Changing an antibody Fv against a SpoVG family protein

Our target is a SpoVG family protein from Chakrabartyella piscis: MKIDVKIGDIRENANPKAYATAVLDNCFVVSGIRILNGKHGDFVAMPSYKNSKGEYTDYCHPITKEFKKEFNSAILEAFEQKQLQSLEHEEAPNWSQQQTM

Our starting Fv, with each chain numbered sequentially, is: VH: EVKLVESGGDLVKPGGSLKLSCAASGFTFSKFDMSWVRQTPDKRLEWVATINDYESNTYYPDSVKGRFTISRDNAKNTLYLQMSSLKSEDTAMYYCARYYQLFTNVFAYWGQGTTVTVSS VL: DIELTQSPSSLTVTAGEKVTMSCKSSQSLVFSDYDDVFLTWYQQKPGQPPKLLIYWADERLSGVPDRFTGSGSGRDFTLTISSVQAEDLAVYYCQNYFFDRYTFGAGTKLELK

Structure prediction before any mutation:
């Protein structure tokens, strides 16, 4: 399956770090894909909605382990390529810098 | 130093409208998602709105959706909350909040708050 | 919406005691195949805004005393204070981020005798 990925503007100081769109076999578009950073590195979250039970459910997702890996890798690789072009970090806050009275 | 200063809190009647402001300094405002979080008199914390750094994506809980509008002016380093159809349950201290920079989606910087009281 | 239930609502303890408080989610908070979660703990003292304590369920913010320990995964999360100090008197809130939305628990109030 052909996967063409477009990465939106990289958000230097935000999570999600970026949004992505994937076009499958030039005939199906998945939009609203999130690239998030967590404790274990960057990962892909599918577009989701809140169902009638109040639970978050994917609009769509890969159904085989092989395609899930291929799909997520295509998105993360495109993100890494775009990210390498510019990056700047701000100093992290600490306990003593948080507001106190 | 990150600094957030809220203003515009007032006493209003039910059904009324109010616009809150938050002046930001000490960071590149345009590069951060910004949020409003409120604390009601019973000390419960409630997230009220988030606007991302693109200005085009806004998020609200169901309790305020359709009544509140978050906006920002990146040229003025100012965050806004336009509130309408105010109810007694909207009585709270309203905080402007910025998240922690690197990946956590947590509110690391808070202003001092501005008080909104909705009563007849 | 995701609900966070904190228990107990309040605790009264003696300085030096170990304190454990709970935060339970109405659904699993796991975002990734690697069990990433965005579960946060805040401390709030009277007249002050909340103060970030722990993020990612178990990661202390730089400078937070090591007597504070976060743990848990999935739906069940715990904050432990191994030896309570006088300055730890506060209300403790858990908070979750899930798909661009934030939810707070109702808080656990910690008091000393």
């Amino acid at each position: 399956m052909k996967i063409d990925v477009k990465i939106g503007d990289i958000r230097e100081n935000a999570n999600p770090k970026a949004y992505a769109t994937a076009v499958l076999d030039n005939c199906f578009v998945v939009s609203g894909i999130r690239i998030l950073n967590g404790k274990h590195g960057d990962f892909v979250a599918m577009p989701s909605y809140k169902n009638s039970k109040g639970e978050y459910t994917d609009y769509c997702h890969p159904i085989t382990k092989e395609f899930k890996k291929e799909f997520n890798s295509a998105i993360l690789e495109a993100f890494e390529q775009k990210q390498l072009q510019s990056l700047e970090h701000e100093e992290a806050p600490n306990w003593s810098q948080q507001q106190t009275m | 130093e990150v600094k957030l200063v809220e203003s515009g809190g007032d006493l209003v009647k039910p059904g009324g409208s109010l616009k809150l402001s938050c002046a930001a300094s000490g960071f590149t405002f345009s590069k951060f998602d910004m949020s409003w979080v409120r604390q009601t008199p019973d000390k419960r914390l409630e997230w009220v709105a988030t606007i991302n750094d693109y200005e085009s994506n806004t998020y609200y809980p169901d309790s305020v959706k359709g009544r509140f509008t978050i906006s920002r002016d990146n040229a003025k380093n100012t965050l806004y909350l336009q509130m309408s159809s105010l109810k007694s349950e909207d009585t709270a201290m309203y905080y402007c909040a910025r998240y922690y920079q690197l990946f956590t989606n947590v509110f690391a910087y808070w202003g001092q708050g501005t008080t909104v009281t909705v009563s007849s | 919406d995701i609900e966070l239930t904190q228990s107990p609502s309040s605790l009264t303890v003696t300085a030096g005691e170990k304190v454990t408080m709970s935060c339970k989610s109405s659904q699993s908070l796991v975002f990734s195949d690697y069990d990433d979660v965005f579960l946060t703990w805040y401390q709030q003292k009277p007249g002050q805004p909340p103060k970030l304590l722990i993020y990612w369920a178990d990661e202390r913010l730089s400078g937070v005393p090591d007597r504070f320990t976060g743990s848990g995964s999935g739906r069940d999360f715990t904050l432990t204070i191994s030896s309570v100090q006088a300055e730890d008197l506060a209300v403790y809130y858990c908070q979750n981020y899930f798909f661009d939305r934030y939810t707070f628990g109702a808080g656990t109030k910690l008091e000393l005798k």

Every structure and binding outcome here is computed rather than measured.

1. We begin with heavy L102P and light D36E, and predicted affinity improves on the start, which has no reliable pose. In CDR-L1, light E36 lies against target G38, H40 and F43, hydrogen bonding to the H40 side chain and the backbone of K39 and H40. Heavy P102, in CDR-H3, only grazes target N37. Glutamate's extra reach may help, as may proline's stiffness, but we cannot separate them. Both enter the template, our best design so far.

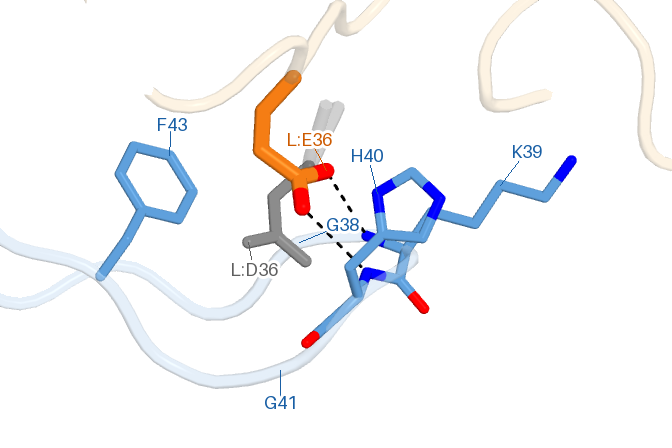
Light D36E beside target G38, K39, H40, G41 and F43, with the old side chain gray, the new one orange and target residues blue. The close-ups each come from a single predicted structure, whose polar contacts are dashed; only those that persist from model to model count as bonds in the text.

2. Given heavy D33Y and light F38I, we expect binding to fall far short of the template's. Heavy D33, in CDR-H1, forms a salt bridge with target R11, and light F38, in CDR-L1, rests on target F43. With that charge and that ring gone, no convincing pose emerges. Either loss could be responsible.

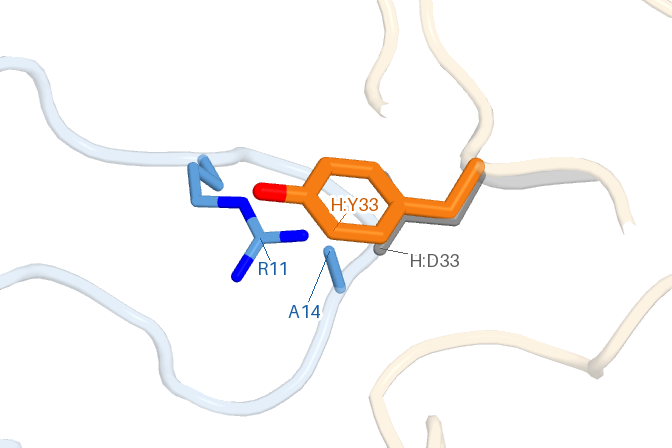
Heavy D33Y, laid onto the template's pose, with target R11 and A14.

3. If we make light F31I/D58N, the Fv is predicted to bind worse. Light F31, in CDR-L1, covers a hydrophobic patch of target L36, F43 and A45, while light D58, in CDR-L2, pairs with target K39. The new pose is uncertain. Perhaps isoleucine covers the patch poorly, or neutral asparagine holds the lysine less well.

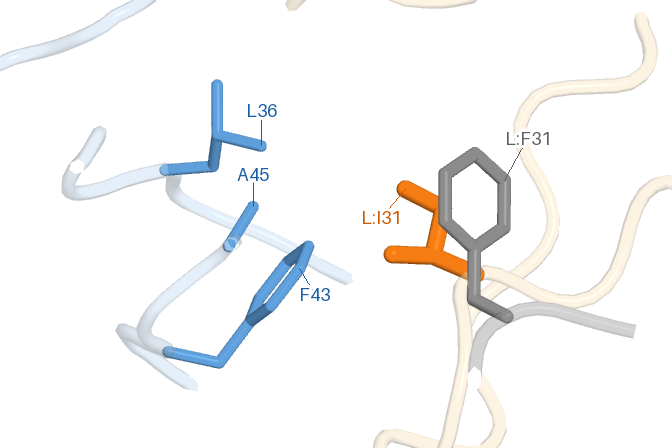
Light F31I with target L36, F43 and A45.

4. Introduced into CDR-L3, light R101F is a neutral change for predicted binding. Arginine and phenylalanine alike just brush target Y56. Elsewhere, the backbone of heavy K31 gains a hydrogen bond to target N13, while heavy D53 and Y54 lose their hold on target R11. We keep the template.

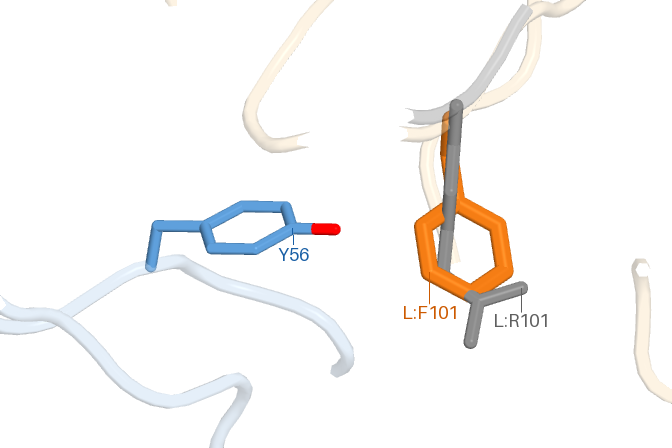
Light R101F near target Y56, with the template laid onto the new pose.

5. Carrying heavy D53R and light D35Q, the Fv is severely impaired in modelled binding. Heavy D53, in CDR-H2, makes a salt bridge to target R11, whereas light D35, in CDR-L1, hardly meets target H40. The variant cannot be placed reliably. Since design 4 loses that bridge at no cost, the likelier trouble is arginine facing arginine, though the light change may contribute.

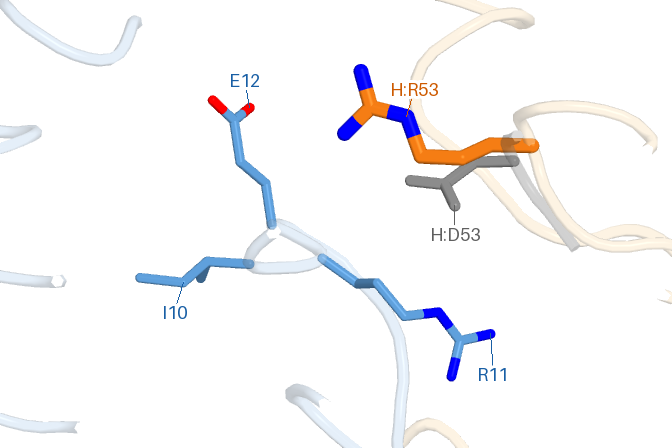
Heavy D53R, laid onto the template's pose, with target I10, R11 and E12.

6. For heavy G26A/F27N, predicted affinity shows no real departure from the template. Neither CDR-H1 position holds a lasting contact with the target, before or after, which probably explains the tolerance. Nearby contacts rearrange as in design 4, and we leave both changes behind.

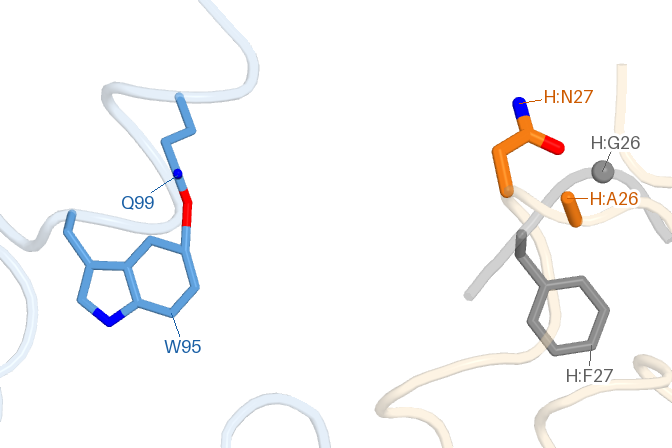
Heavy G26A/F27N with target W95 and Q99.

7. Given light Q27K/F99T, the design is expected to bind far less well than the template. Light Q27, in CDR-L1, lies along target E55 and hydrogen bonds to the backbone of target G54 and Y56. Light F99, in CDR-L3, nestles among target R34, A45, S48 and Y56. No dependable pose survives. Threonine may be too small for that space, or lysine a poor substitute for the amide.

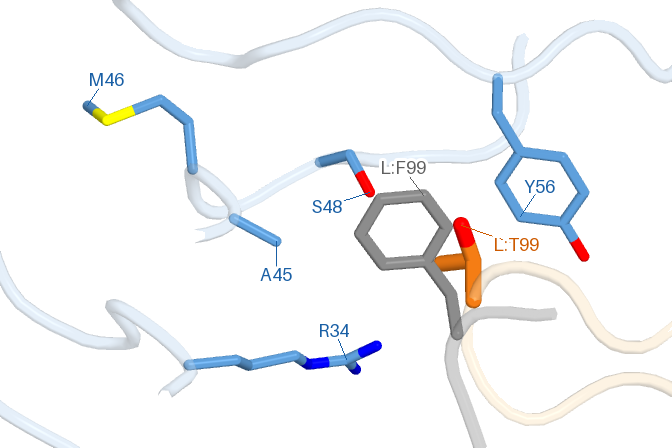
Light F99T with target R34, A45, M46, S48 and Y56.

8. If we make light F99Y alone, the Fv is predicted to bind about equally well. The ring keeps its neighbours, and its new hydroxyl hydrogen bonds to the backbone of target M46. Light D1 also gains a backbone hydrogen bond with target G54, but heavy Y54 comes away from target D9 and R11, possibly offsetting the gains. The template stands.

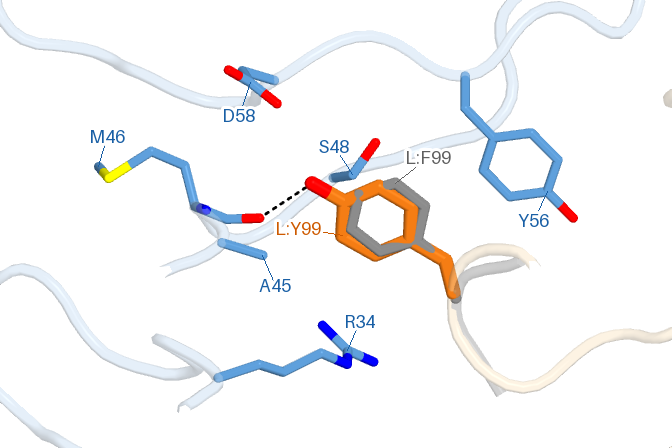
Light F99Y with target R34, A45, M46, S48, Y56 and D58.

9. Introduced into CDR-L1, light D33G is an improvement for predicted binding. The aspartate forms a salt bridge with target K68, which glycine scarcely reaches. However, the backbones of heavy K31 and light D35 gain hydrogen bonds to target N13 and H40, respectively. Glycine may let the loop settle better, even though light R101 now sits near the like charge of target K50. This becomes the template.

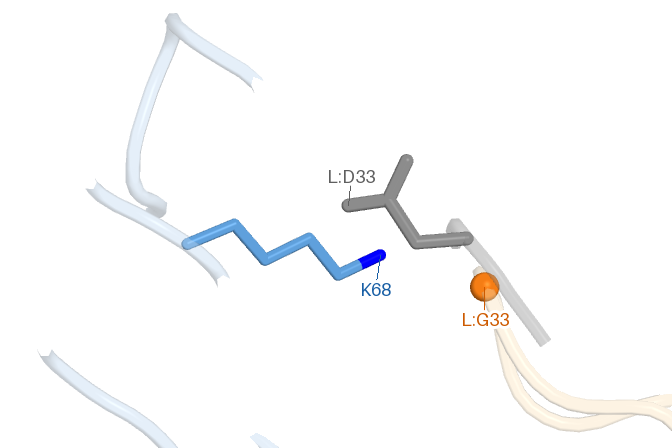
Light D33G with target K68.

10. Carrying light Y97N, the Fv is greatly impaired in computed binding. This CDR-L3 tyrosine only skims target N15, P16 and L36, yet with asparagine there is no trustworthy pose. Those contacts do not explain so large a loss; the ring might support the neighbouring loops.

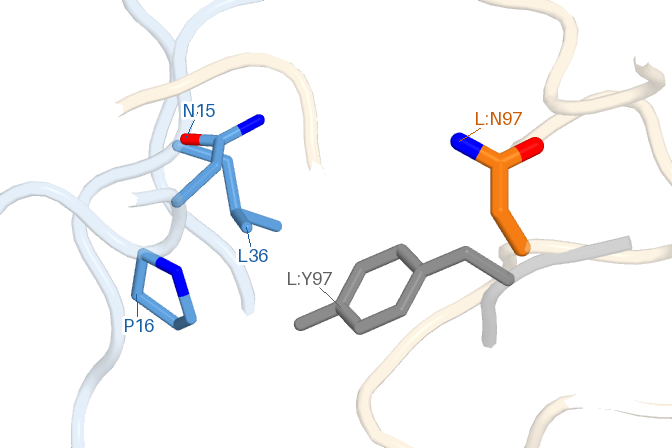
Light Y97N, laid onto the template's pose, with target N15, P16 and L36.

11. For heavy F103N, predicted affinity declines from the template. This CDR-H3 phenylalanine spreads across target E12, N13, A14, N15, K17 and N37, with its backbone hydrogen bonded to N15. Asparagine keeps no stable contact, and heavy N105 loses its own bond to target N15. Although this surface is polar, a broad ring seems to suit it better than a small amide.

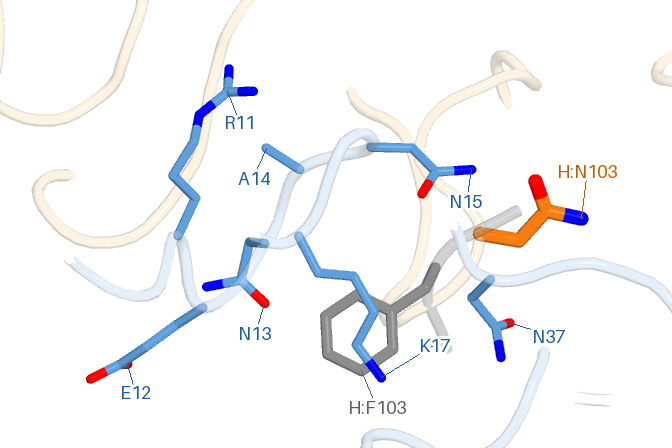
Heavy F103N with target R11 through N15, K17 and N37.

12. Given heavy Q101Y, we expect binding to fall short of the template's. This CDR-H3 position trades a hydrogen bond to target N13 for packing against target E12 and N13. Meanwhile heavy F103 loses its packing on those same residues and on target A14. The new ring appears to displace a more useful neighbour.

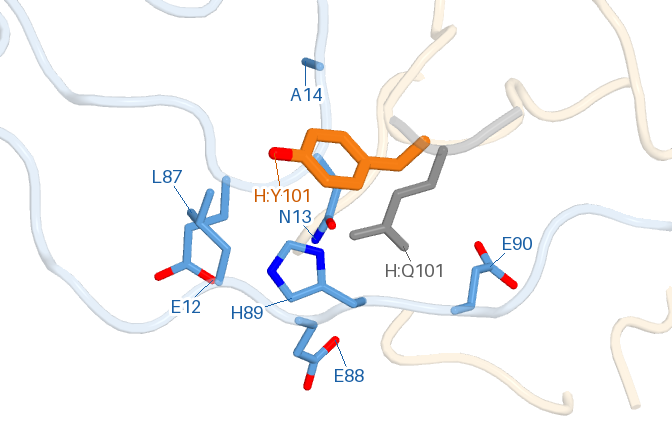
Heavy Q101Y with target E12 through A14 and L87 through E90.

13. If we make light Y34W/F99Y, the Fv is predicted to bind better. In CDR-L1, light W34 keeps tyrosine's packing on target F43 and V44 and its hydrogen bond to the V44 backbone, and now leans on target N72 instead of hydrogen bonding to it. Light Y99 again reaches the target M46 backbone, while light D100 loses a hydrogen bond to target Y19. Light F99Y was neutral on an earlier template, so the gain may come from tryptophan or from the combination. We carry both forward.

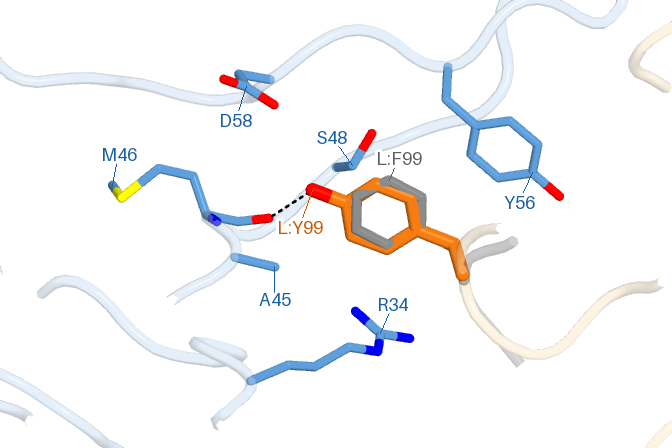
Light F99Y among target R34, A45, M46, S48, Y56 and D58.

14. Introduced into CDR-H3, heavy P102L/F103L is a setback for predicted binding. The proline rests on target N13 and the phenylalanine covers the surrounding loop, but neither leucine keeps a steady contact. The pose shifts, bringing other heavy residues to target E88 and E90. This fits design 11 in suggesting that the ring matters, although losing proline may also count.

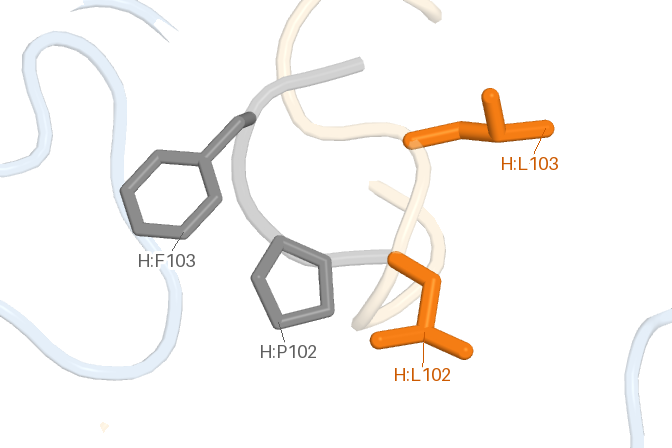
Heavy P102L/F103L, with the template laid onto the new pose and no target residue close enough to draw.

15. Carrying heavy V106S, the Fv is improved in modelled binding. Neither side chain at this CDR-H3 position steadily touches the target, so the effect is presumably indirect. Heavy Y54 gains a hydrogen bond to the target I10 backbone, and light S32 gains bonds to target D58 and the M46 backbone, while some CDR-L1 packing on target V44 and H40 is lost. The serine joins the template.

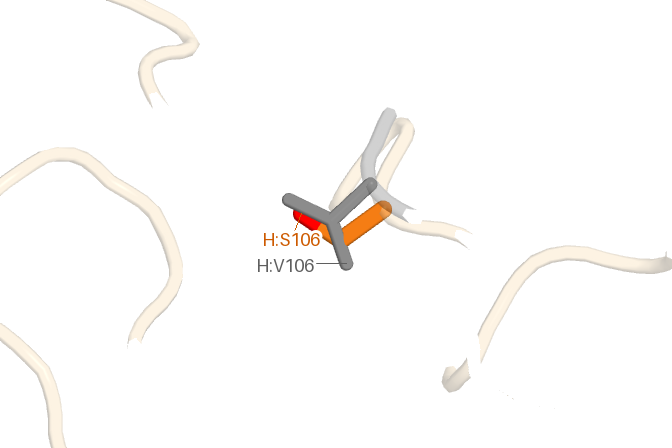
Heavy V106S, with no target residue close enough to draw.

16. For light V30S/F98Y, predicted affinity improves over the template. Light position 30, in CDR-L1, has no persistent target contact either way, and light Y98, in CDR-L3, sits against target Y56 as phenylalanine does. Some contacts elsewhere disappear, including heavy Y54's bond to target I10. Both changes add a hydroxyl, but the contacts do not explain the gain. We keep both.

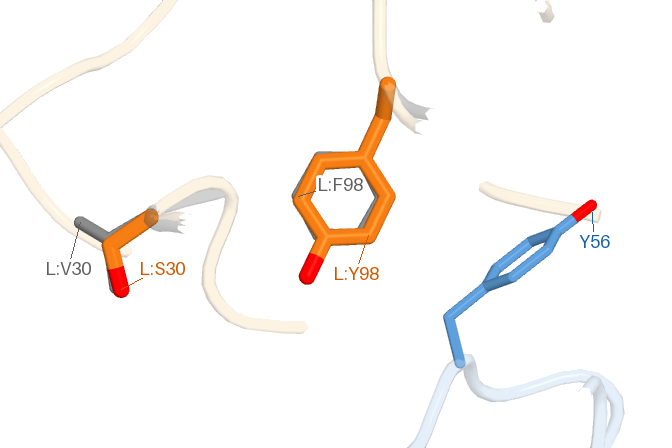
Light V30S/F98Y with target Y56.

That makes design 16 our best overall, predicted to bind far better than the start and with a confidently modelled interface. It carries heavy L102P/V106S and light V30S/D33G/Y34W/D36E/F98Y/F99Y.

Here is its sequence: VH: EVKLVESGGDLVKPGGSLKLSCAASGFTFSKFDMSWVRQTPDKRLEWVATINDYESNTYYPDSVKGRFTISRDNAKNTLYLQMSSLKSEDTAMYYCARYYQPFTNSFAYWGQGTTVTVSS VL: DIELTQSPSSLTVTAGEKVTMSCKSSQSLSFSGWDEVFLTWYQQKPGQPPKLLIYWADERLSGVPDRFTGSGSGRDFTLTISSVQAEDLAVYYCQNYYYDRYTFGAGTKLELK

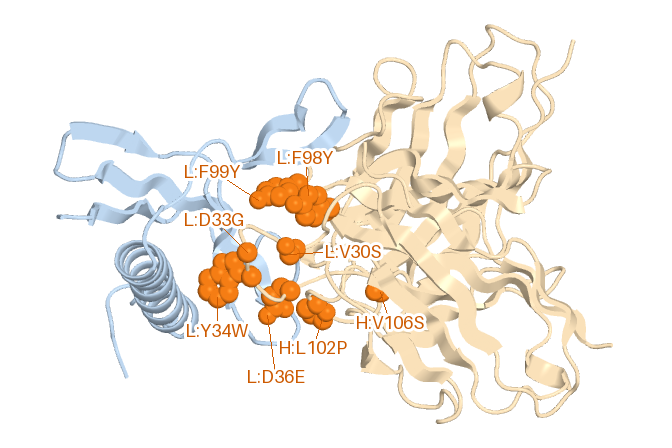
The whole final complex, with the target pale blue, the Fv pale orange and side chains that differ from the start as orange spheres.

So what does this target want? The predictions favor broad aromatic side chains. Light F31, W34 and F38 gather around target F43, light Y98 and Y99 meet target Y56, and heavy F103, beside heavy P102, covers the target loop from E12 to N15. Light Y97 is worth keeping despite its modest contact.

Around those rings, the predictions favor acids facing the target's bases: heavy D33 and D53 at target R11, light D58 and E59 at target K39, and light D100 at target R34. Polar side chains at light Q27, S32 and E36 supply hydrogen bonds to the target's backbone. Small residues are favored at light 33, even at the cost of a salt bridge, and at heavy 106.

As for what to avoid, the predictions argue against shrinking light Y97 or heavy F103, and against a bulky ring at heavy 101. Less certainly, because those changes come in pairs, they also discourage removing the rings at light 31, 38 and 99, putting lysine at light 27, neutralizing heavy D33 or light D58, and setting a positive charge opposite target R11.